Nanobody variants against arsenate reductase

The target was arsenate reductase from Pseudomonadota: MNPSSSTSSPRVTIYHNARCSNSRGALAILREQGIEPEIVDYIAQPLDVSQLKALIGLLRVPVRDVMRSKEAVFQELGLDAAGVSDSQLIEAIAQHPILLNRPIVVTGERALLCRPPELVRNLLEN

The starting nanobody, numbered sequentially along its chain, was: QLQLVESGGGLVQAGGSLRLSCTASGFGNTMGWFRQGPGKEREFVASIRFLPRRTYYADSVKGRFTISRDNAKNTLYLQMNSLKSEDTAVYYCATYKFVGYGLSPEEGDDYWGKGTRVTVSS

Computed backbone of the complex, before any changes:
Amino acid sequence: MNPSSSTSSPRVTIYHNARCSNSRGALAILREQGIEPEIVDYIAQPLDVSQLKALIGLLRVPVRDVMRSKEAVFQELGLDAAGVSDSQLIEAIAQHPILLNRPIVVTGERALLCRPPELVRNLLEN
Amino acid sequence: QLQLVESGGGLVQAGGSLRLSCTASGFGNTMGWFRQGPGKEREFVASIRFLPRRTYYADSVKGRFTISRDNAKNTLYLQMNSLKSEDTAVYYCATYKFVGYGLSPEEGDDYWGKGTRVTVSS
């Protein structure tokens, strides 16, 4: 899988939760297109703060837009409060990975939260 | 626009070590090192991806070279140990772009550094 000639290599990554129908759907679409992505179980292997900052930078949306506000821990930590900074939100995701919405697909220097799963096709177009 | 500057090259005896650096105005998710030996085509040496954290090496350098990056400093490193005469080359850092379903190094001069020369003497 490593690029020996550096002409091309698969660089599609999906941050995936197998219990999520959108995650399964986005993965299925990638496979229908002939792409076998690198699958990251972000619950088991959480992103750290620096990776979350980089990922959110690629997503180009507010941190809250990629969080799961319906999770019990979101409410328990009071993350709705007006005074909660982006840094505090990111730290919360690092400590409680379930707070990160999914699936997130990364291709090169682009990323997209693929809800609904069909949005993954937007990343695959030239 | 991304600009890349390599440094750290020099003359070193076989078995020795060098550490190359590449500074950039901005860092991509994937960065890499390539080299071009005398009379040879440019070849892949190593690459590093941040999301997720992954490193890849050409077979000829596995176990001897280590790629790393410091995103806060926009600096890419190549630690080269146990150097051999066949490691003699101009070393280039590079960014990657999405091409179809995969990544490849950027083709234009804007995406490559000027290189740093490494000469390994016996």
């Amino acid at each position: 899988m490593n690029p020996s000639s550096s002409t091309s290599s698969p660089r599609v990554t999906i941050y995936h939760n197998a219990r999520c129908s959108n995650s399964r759907g986005a993965l299925a679409i990638l496979r229908e297109q002939g792409i076998e992505p690198e699958i990251v179980d972000y619950i088991a292997q959480p992103l750290d703060v620096s990776q979350l900052k980089a990922l959110i930078g690629l997503l180009r949306v507010p941190v809250r837009d990629v969080m799961r506000s319906k999770e019990a821990v979101f409410q328990e930590l009071g993350l709705d409060a007006a005074g909660v900074s982006d840094s505090q939100l990111i730290e919360a995701i690092a400590q409680h990975p379930i707070l990160l919405n999914r699936p997130i697909v990364v291709t090169g220097e682009r990323a997209l939260l693929c809800r609904p799963p069909e949005l993954v096709r937007n990343l695959l177009e030239n | 626009q991304l600009q890349l500057v390599e440094s750290g090259g020099g003359l070193v005896q076989a078995g020795g070590s060098l550490r190359l650096s590449c500074t950039a105005s901005g860092f991509g998710n994937t960065m890499g090192w390539f080299r071009q030996g005398p009379g040879k085509e440019r070849e892949f040496v190593a690459s590093i991806r941040f999301l997720p954290r992954r490193t890849y090496y050409a077979d000829s350098v596995k176990g001897r070279f280590t790629i790393s990056r410091d995103n806060a400093k926009n600096t890419l490193y190549l630690q080269m140990n146990s150097l051999k005469s066949e490691d003699t080359a101009v070393y280039y850092c590079a960014t990657y772009k999405f091409v179809g379903y995969g990544l490849s190094p950027e083709e234009g001069d804007d995406y490559w550094g000027k290189g740093t020369r490494v000469t390994v003497s016996s």

All structures and binding outcomes here were computed predictions, and none was measured.

With tyrosine in place of Arg54, in the nanobody's second binding loop (CDR2), contact with the target was expected to weaken greatly. The arginine had formed a salt bridge with the target's Glu38, which a neutral tyrosine could not replace. No reliable pose emerged, so the lost charge pair was only a likely cause. The starting sequence remained the template, the best design so far and the basis for the next.

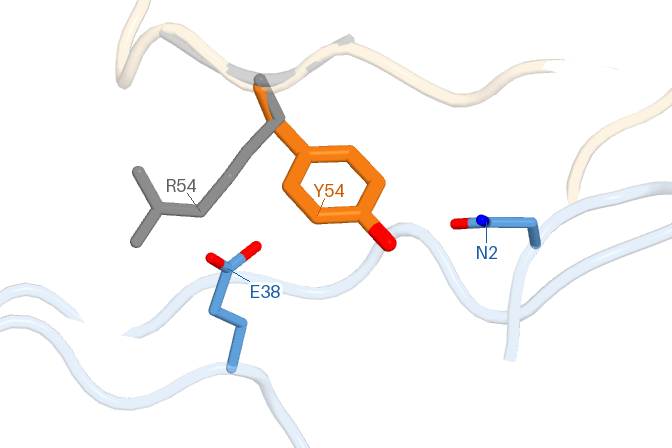
Tyrosine (orange) in place of Arg54 (gray), overlaid on the template's pose, with target residues Asn2 and Glu38 (blue). In every panel, a dashed line is a polar contact in that particular model; the text counts only contacts that most of the models share.

Glutamate in place of Arg49, in the same loop, likely disfavored complex formation, and by a wide margin. Arg49 had also paired with the target's Glu38. This design could not be placed with confidence, but reversing the charge plausibly turned an attraction into a repulsion.

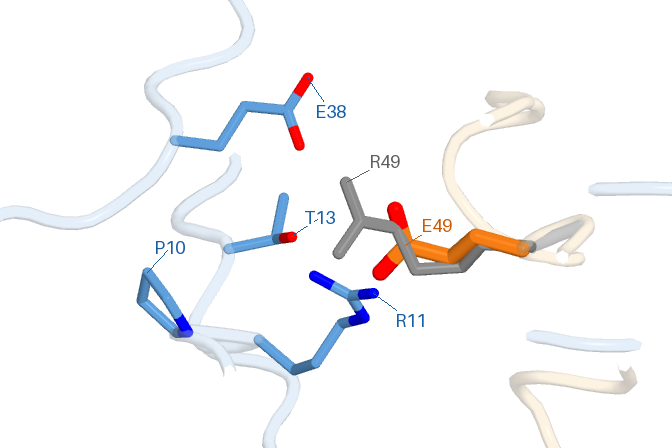
Glutamate in place of Arg49, overlaid on the template's pose, with target Pro10, Arg11, Thr13 and Glu38.

Applied together on either side of CDR2, methionine in place of Ser47 and leucine in place of Tyr56 were predicted to be highly detrimental to binding. Ser47 had made no consistent contact, and Tyr56 had only grazed the target's Glu38. Those contacts did not explain the loss, the new pose was uncertain, and neither mutation could be blamed alone.

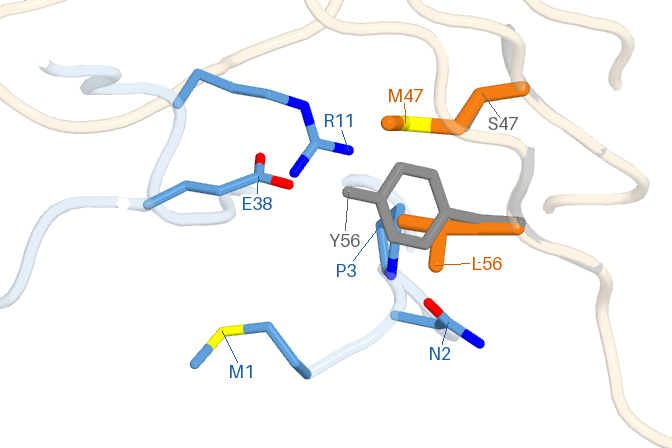
Methionine and leucine in place of Ser47 and Tyr56, overlaid on the template's pose, with target residues including Arg11 and Glu38.

With arginine in place of Tyr101 and tyrosine in place of Asp109, both in CDR3, the predicted affinity was much higher. Tyr101 had rested against the target's Ile35 and Leu124, while Asp109 had no steady partner. The new arginine only brushed the target's Gln33, and the new tyrosine its Arg11.

The pose shifted, however. The nanobody's Leu51 gained a backbone hydrogen bond to target Thr13, and its Asn29 traded earlier bonds for packing and a backbone-to-backbone bond with target Gly108. The benefit may have come from this reseating, though it could not be assigned to either mutation. This design became the template.

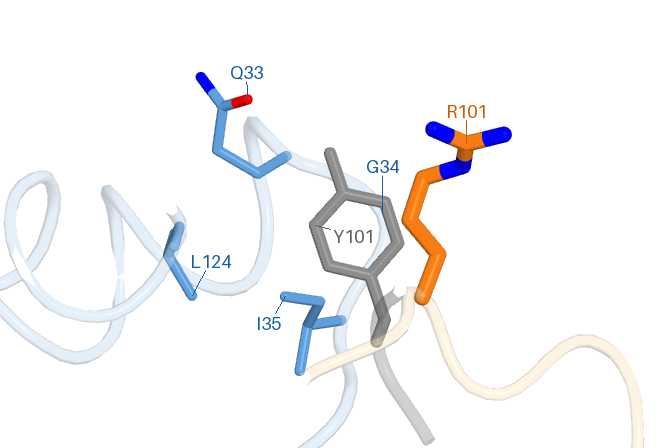
Arginine in place of Tyr101, with target Gln33, Gly34, Ile35 and Leu124.

When tryptophan was put in place of Phe50 in CDR2, contact with the target was expected to stay about the same. Phenylalanine had lain against Ser50, Gln51 and Ala54 on a target helix. The larger ring kept only the packing and backbone hydrogen bond with Gln51, while the nanobody's Phe27 picked up target Ala54 and Leu58, perhaps compensating. The template kept Phe50.

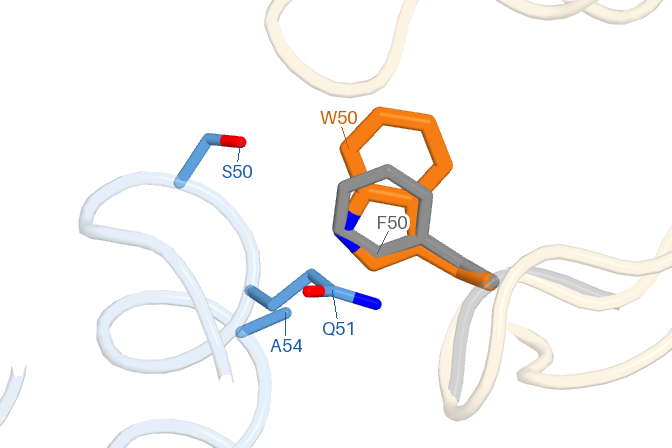
Tryptophan in place of Phe50, with target Ser50, Gln51 and Ala54.

Leucine in place of Pro52 likely disfavored complex formation strongly. This CDR2 proline had nestled against the target's strand residues Thr13, Glu38 and Val40, and the leucine design had no dependable pose. Proline is compact and restrains the backbone, so leucine may have both crowded the site and loosened the loop.

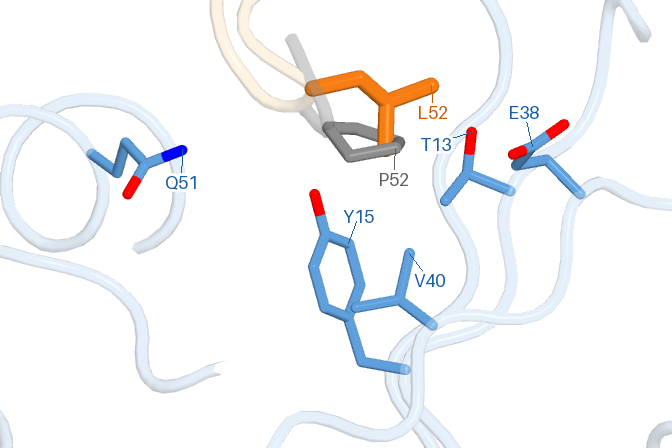
Leucine in place of Pro52, with target Thr13, Tyr15, Glu38, Val40 and Gln51.

Methionine in place of Arg49, combined with tryptophan in place of Phe98 in CDR3, was predicted to be very harmful to binding. In the template, Arg49 bonded to the backbone of target Pro10 as well as pairing with Glu38, and Phe98 leaned on target Asn126. Methionine could supply neither polar interaction, which fitted the earlier loss at position 49. Still, the new arrangement was unresolved, and the bulkier tryptophan may have contributed.

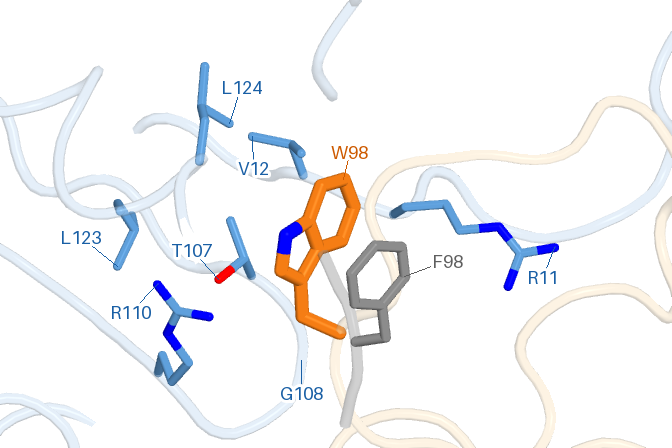
Tryptophan in place of Phe98, with target residues including Arg11, Thr107, Gly108 and Leu124.

With phenylalanine in place of Leu51, the modelled affinity was far lower. This CDR2 leucine had sat among the target's Tyr15, Gln51, Ala54, Leu55 and Val106, with its backbone bonded to Thr13. The largely hydrophobic pocket apparently suited a branched side chain better than a broad, rigid ring, although no trustworthy pose was available to show a clash.

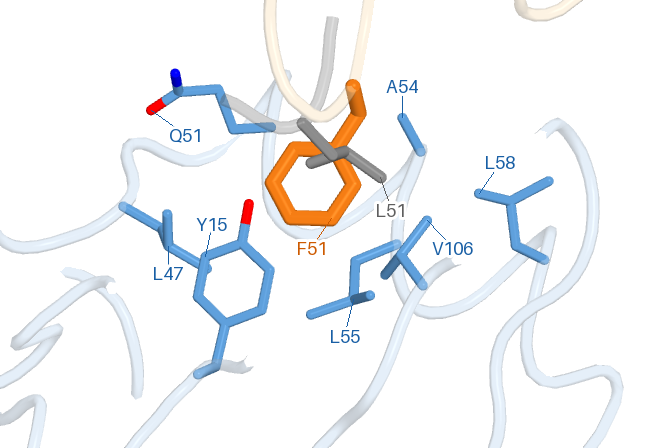
Phenylalanine in place of Leu51, with target residues including Tyr15, Ala54, Leu55 and Val106.

With threonine in place of Gly28, in CDR1, contact with the target was expected to strengthen. Glycine had only skimmed Gly108 and Glu109 in a target loop, whereas threonine had a side chain to set against Glu109. The pose moved too, bringing the nanobody's Phe27 onto target Ala54 and Leu58 and letting its Tyr96 hydrogen-bond to the backbone of target Arg11. Both local and distant gains may have helped, and the mutation was carried forward.

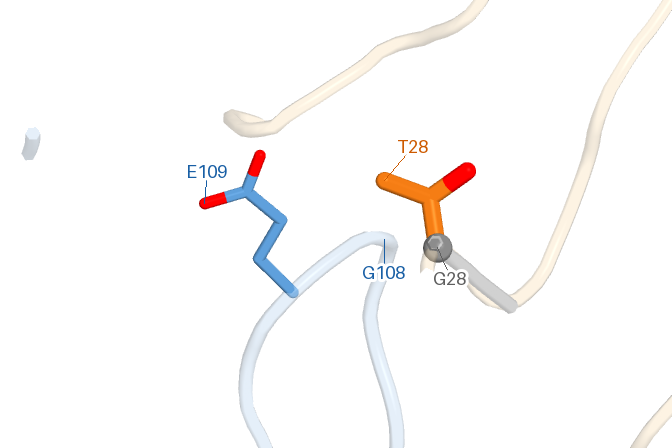
Threonine in place of Gly28, with target Gly108 and Glu109.

Lysine in place of Pro52, together with glutamate in place of Arg54, likely made complex formation much less favorable. Both original residues had touched the target's Glu38, proline by packing and arginine by packing and a salt bridge. Losing the compact ring or bringing in a second acid could each have hurt, as the single mutations at these positions also had. The pose was too uncertain to say more.

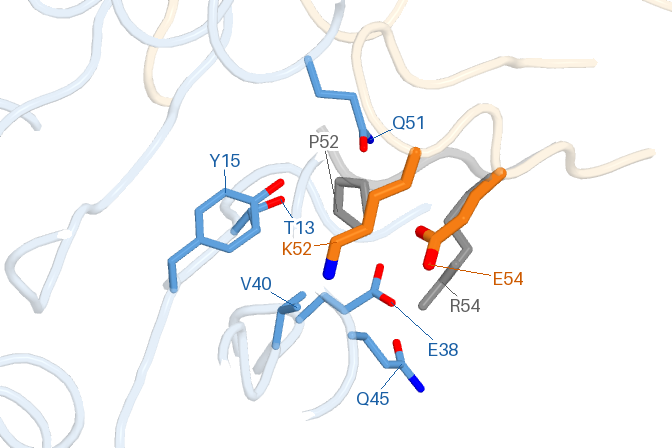
Lysine and glutamate in place of Pro52 and Arg54, overlaid on the template's pose, with target residues including Thr13, Glu38 and Val40.

Applied to the template, glycine in place of Arg53 was predicted to be severely detrimental to binding. This CDR2 arginine had made a salt bridge with the target's Asp48 and hydrogen bonds to its Ser50 and Gln51, also lying against the latter. Glycine kept only a faint touch on Gln51. The nanobody's Arg49 and Pro52 gained contacts, but these apparently could not replace the long, charged side chain.

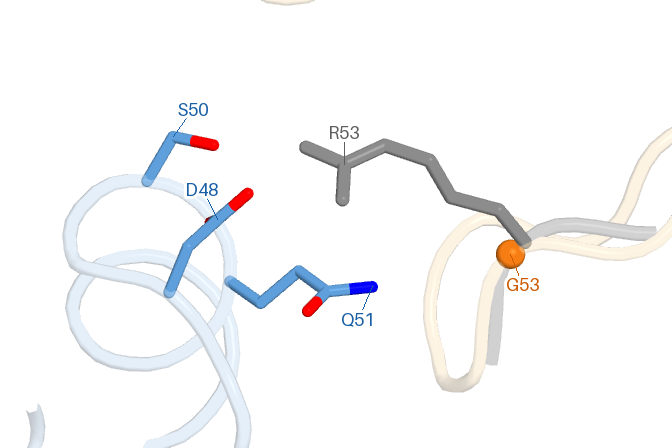
Glycine in place of Arg53, with target Asp48, Ser50 and Gln51.

After proline was put in place of Phe98, the computed affinity was lower. The ring's contact with target Asn126 gave way to glancing contacts along the target loop from Thr107 to Arg110. The pose shifted, and the nanobody's Asn29 lost its hold on target Val106 and Gly108. Proline's constrained backbone, which lacks an amide hydrogen, may have fitted poorly beside that loop.

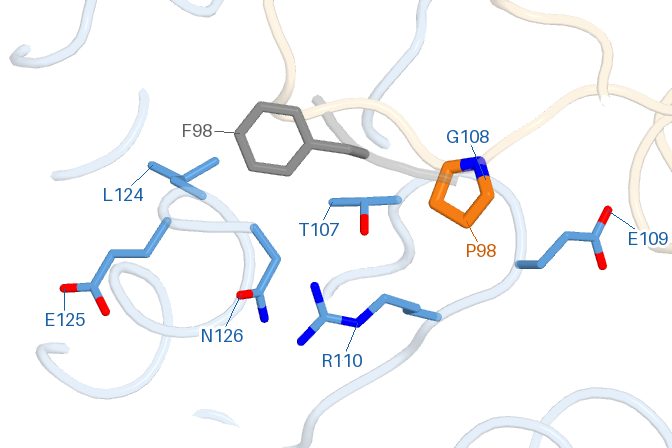
Proline in place of Phe98, with target residues including Thr107, Gly108, Glu109, Arg110 and Asn126.

With glycine in place of Phe98, contact with the target was expected to strengthen. The packing on target Asn126 went again, but glycine formed a backbone-to-backbone hydrogen bond with target Gly108. The nanobody's neighboring Lys97 gained backbone bonds to target Thr107 and Gly108 and a salt bridge with Glu109, although its Val99 left Thr107. Removing the side chain probably let the two backbones draw together. This design became the template.

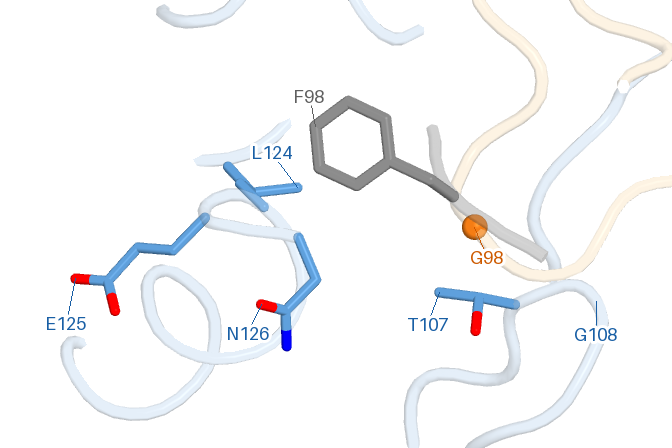
Glycine in place of Phe98, with target Thr107, Gly108, Leu124, Glu125 and Asn126.

Alanine in place of Gly98 likely disfavored complex formation. The bond to target Gly108 disappeared, leaving only light touches on the target's Arg11, Thr107 and Asn126. The nanobody's Lys97 lost its salt bridge, and its Gly100 and Arg101 lost hydrogen bonds. Since phenylalanine, proline and alanine all fell short of glycine, the position seemed to need either glycine's small size or its backbone freedom.

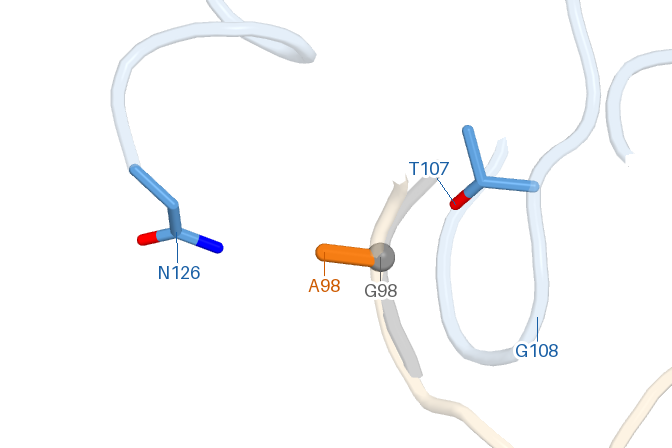
Alanine in place of Gly98, with target Thr107, Gly108 and Asn126.

Glutamate in place of Arg49, paired with threonine in place of Ser104 in CDR3, was predicted to be detrimental to binding. Arg49 had engaged the target's Pro10, Thr13 and Glu38, whereas glutamate put a like charge close to Glu38, supporting the repulsion suspected earlier. Ser104 had made a backbone hydrogen bond to target Arg11, and threonine kept no stable contact, so both mutations may have played a part.

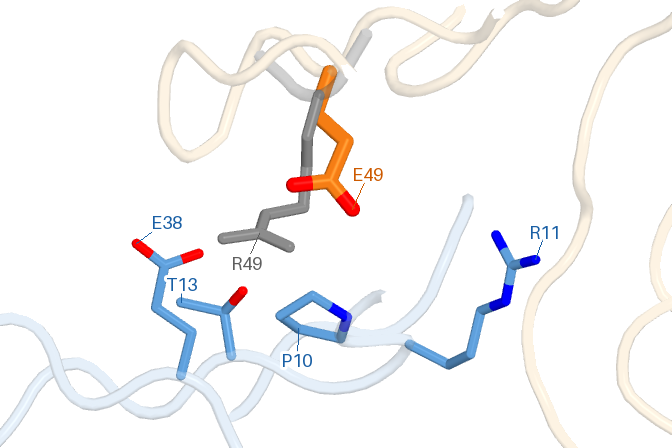
Glutamate in place of Arg49, with target Pro10, Arg11, Thr13 and Glu38.

With glutamate in place of Tyr96, near the start of CDR3, the predicted affinity was lower. Tyrosine had lain against the target's Arg11 and Gly108 and bonded to the Arg11 backbone. Glutamate still touched Arg11 and formed a salt bridge with it, but gave up the other contacts, while the nanobody's Lys97 and Gly100 lost bonds of their own. The new charge pair seemingly did not repay the disturbance to the loop.

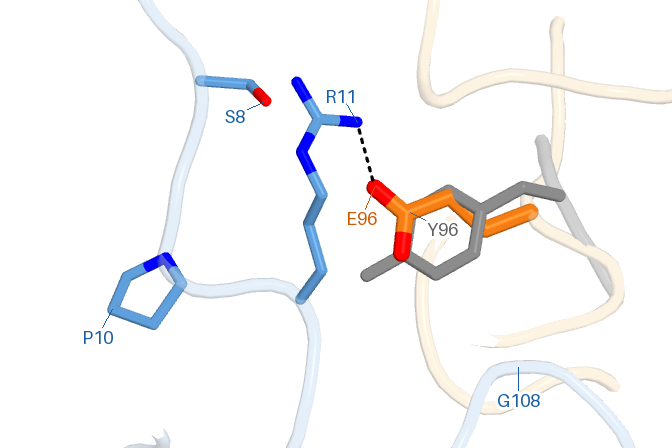
Glutamate in place of Tyr96, with target Ser8, Pro10, Arg11 and Gly108.

The best design overall carried threonine in place of Gly28, glycine in place of Phe98, arginine in place of Tyr101 and tyrosine in place of Asp109. It was predicted to bind far better than the start, with a confidently modelled interface.

Its sequence was: QLQLVESGGGLVQAGGSLRLSCTASGFTNTMGWFRQGPGKEREFVASIRFLPRRTYYADSVKGRFTISRDNAKNTLYLQMNSLKSEDTAVYYCATYKGVGRGLSPEEGYDYWGKGTRVTVSS

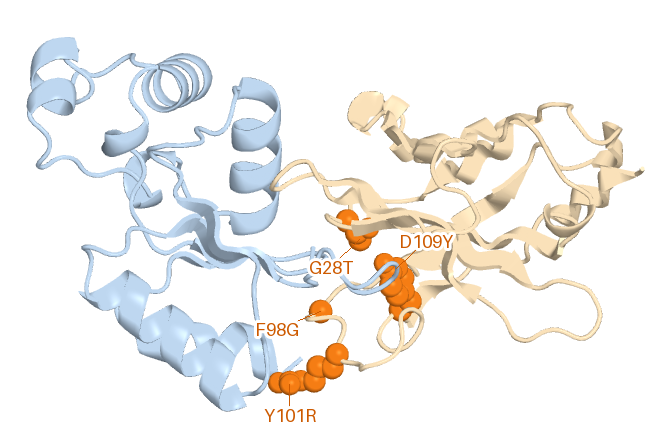
The whole final complex, with the target pale blue, the nanobody pale orange and side chains that differ from the start as orange spheres.

The predictions favored a binder anchored by CDR2, with arginines at 49 and 54 facing the target's Glu38 and another at 53 facing its Asp48. Between them, they preferred leucine at 51 in the hydrophobic pocket and proline at 52 against the strands, while position 50 accepted phenylalanine or tryptophan. In CDR3 they favored tyrosine at 96 beside target Arg11 and glycine at 98, where the backbone ran along the target's Thr107 to Glu109. Threonine at 28 and the pair Arg101 and Tyr109 also helped, possibly by adjusting the pose.

The changes to avoid, by these predictions, were removing or reversing the positive charges of CDR2, putting larger residues at 51 or 52, adding a side chain at 98, and trading the ring at 96 for an acid. Replacing the nanobody's Ser47 and Tyr56 together was also costly, despite how little they had touched the target at the start.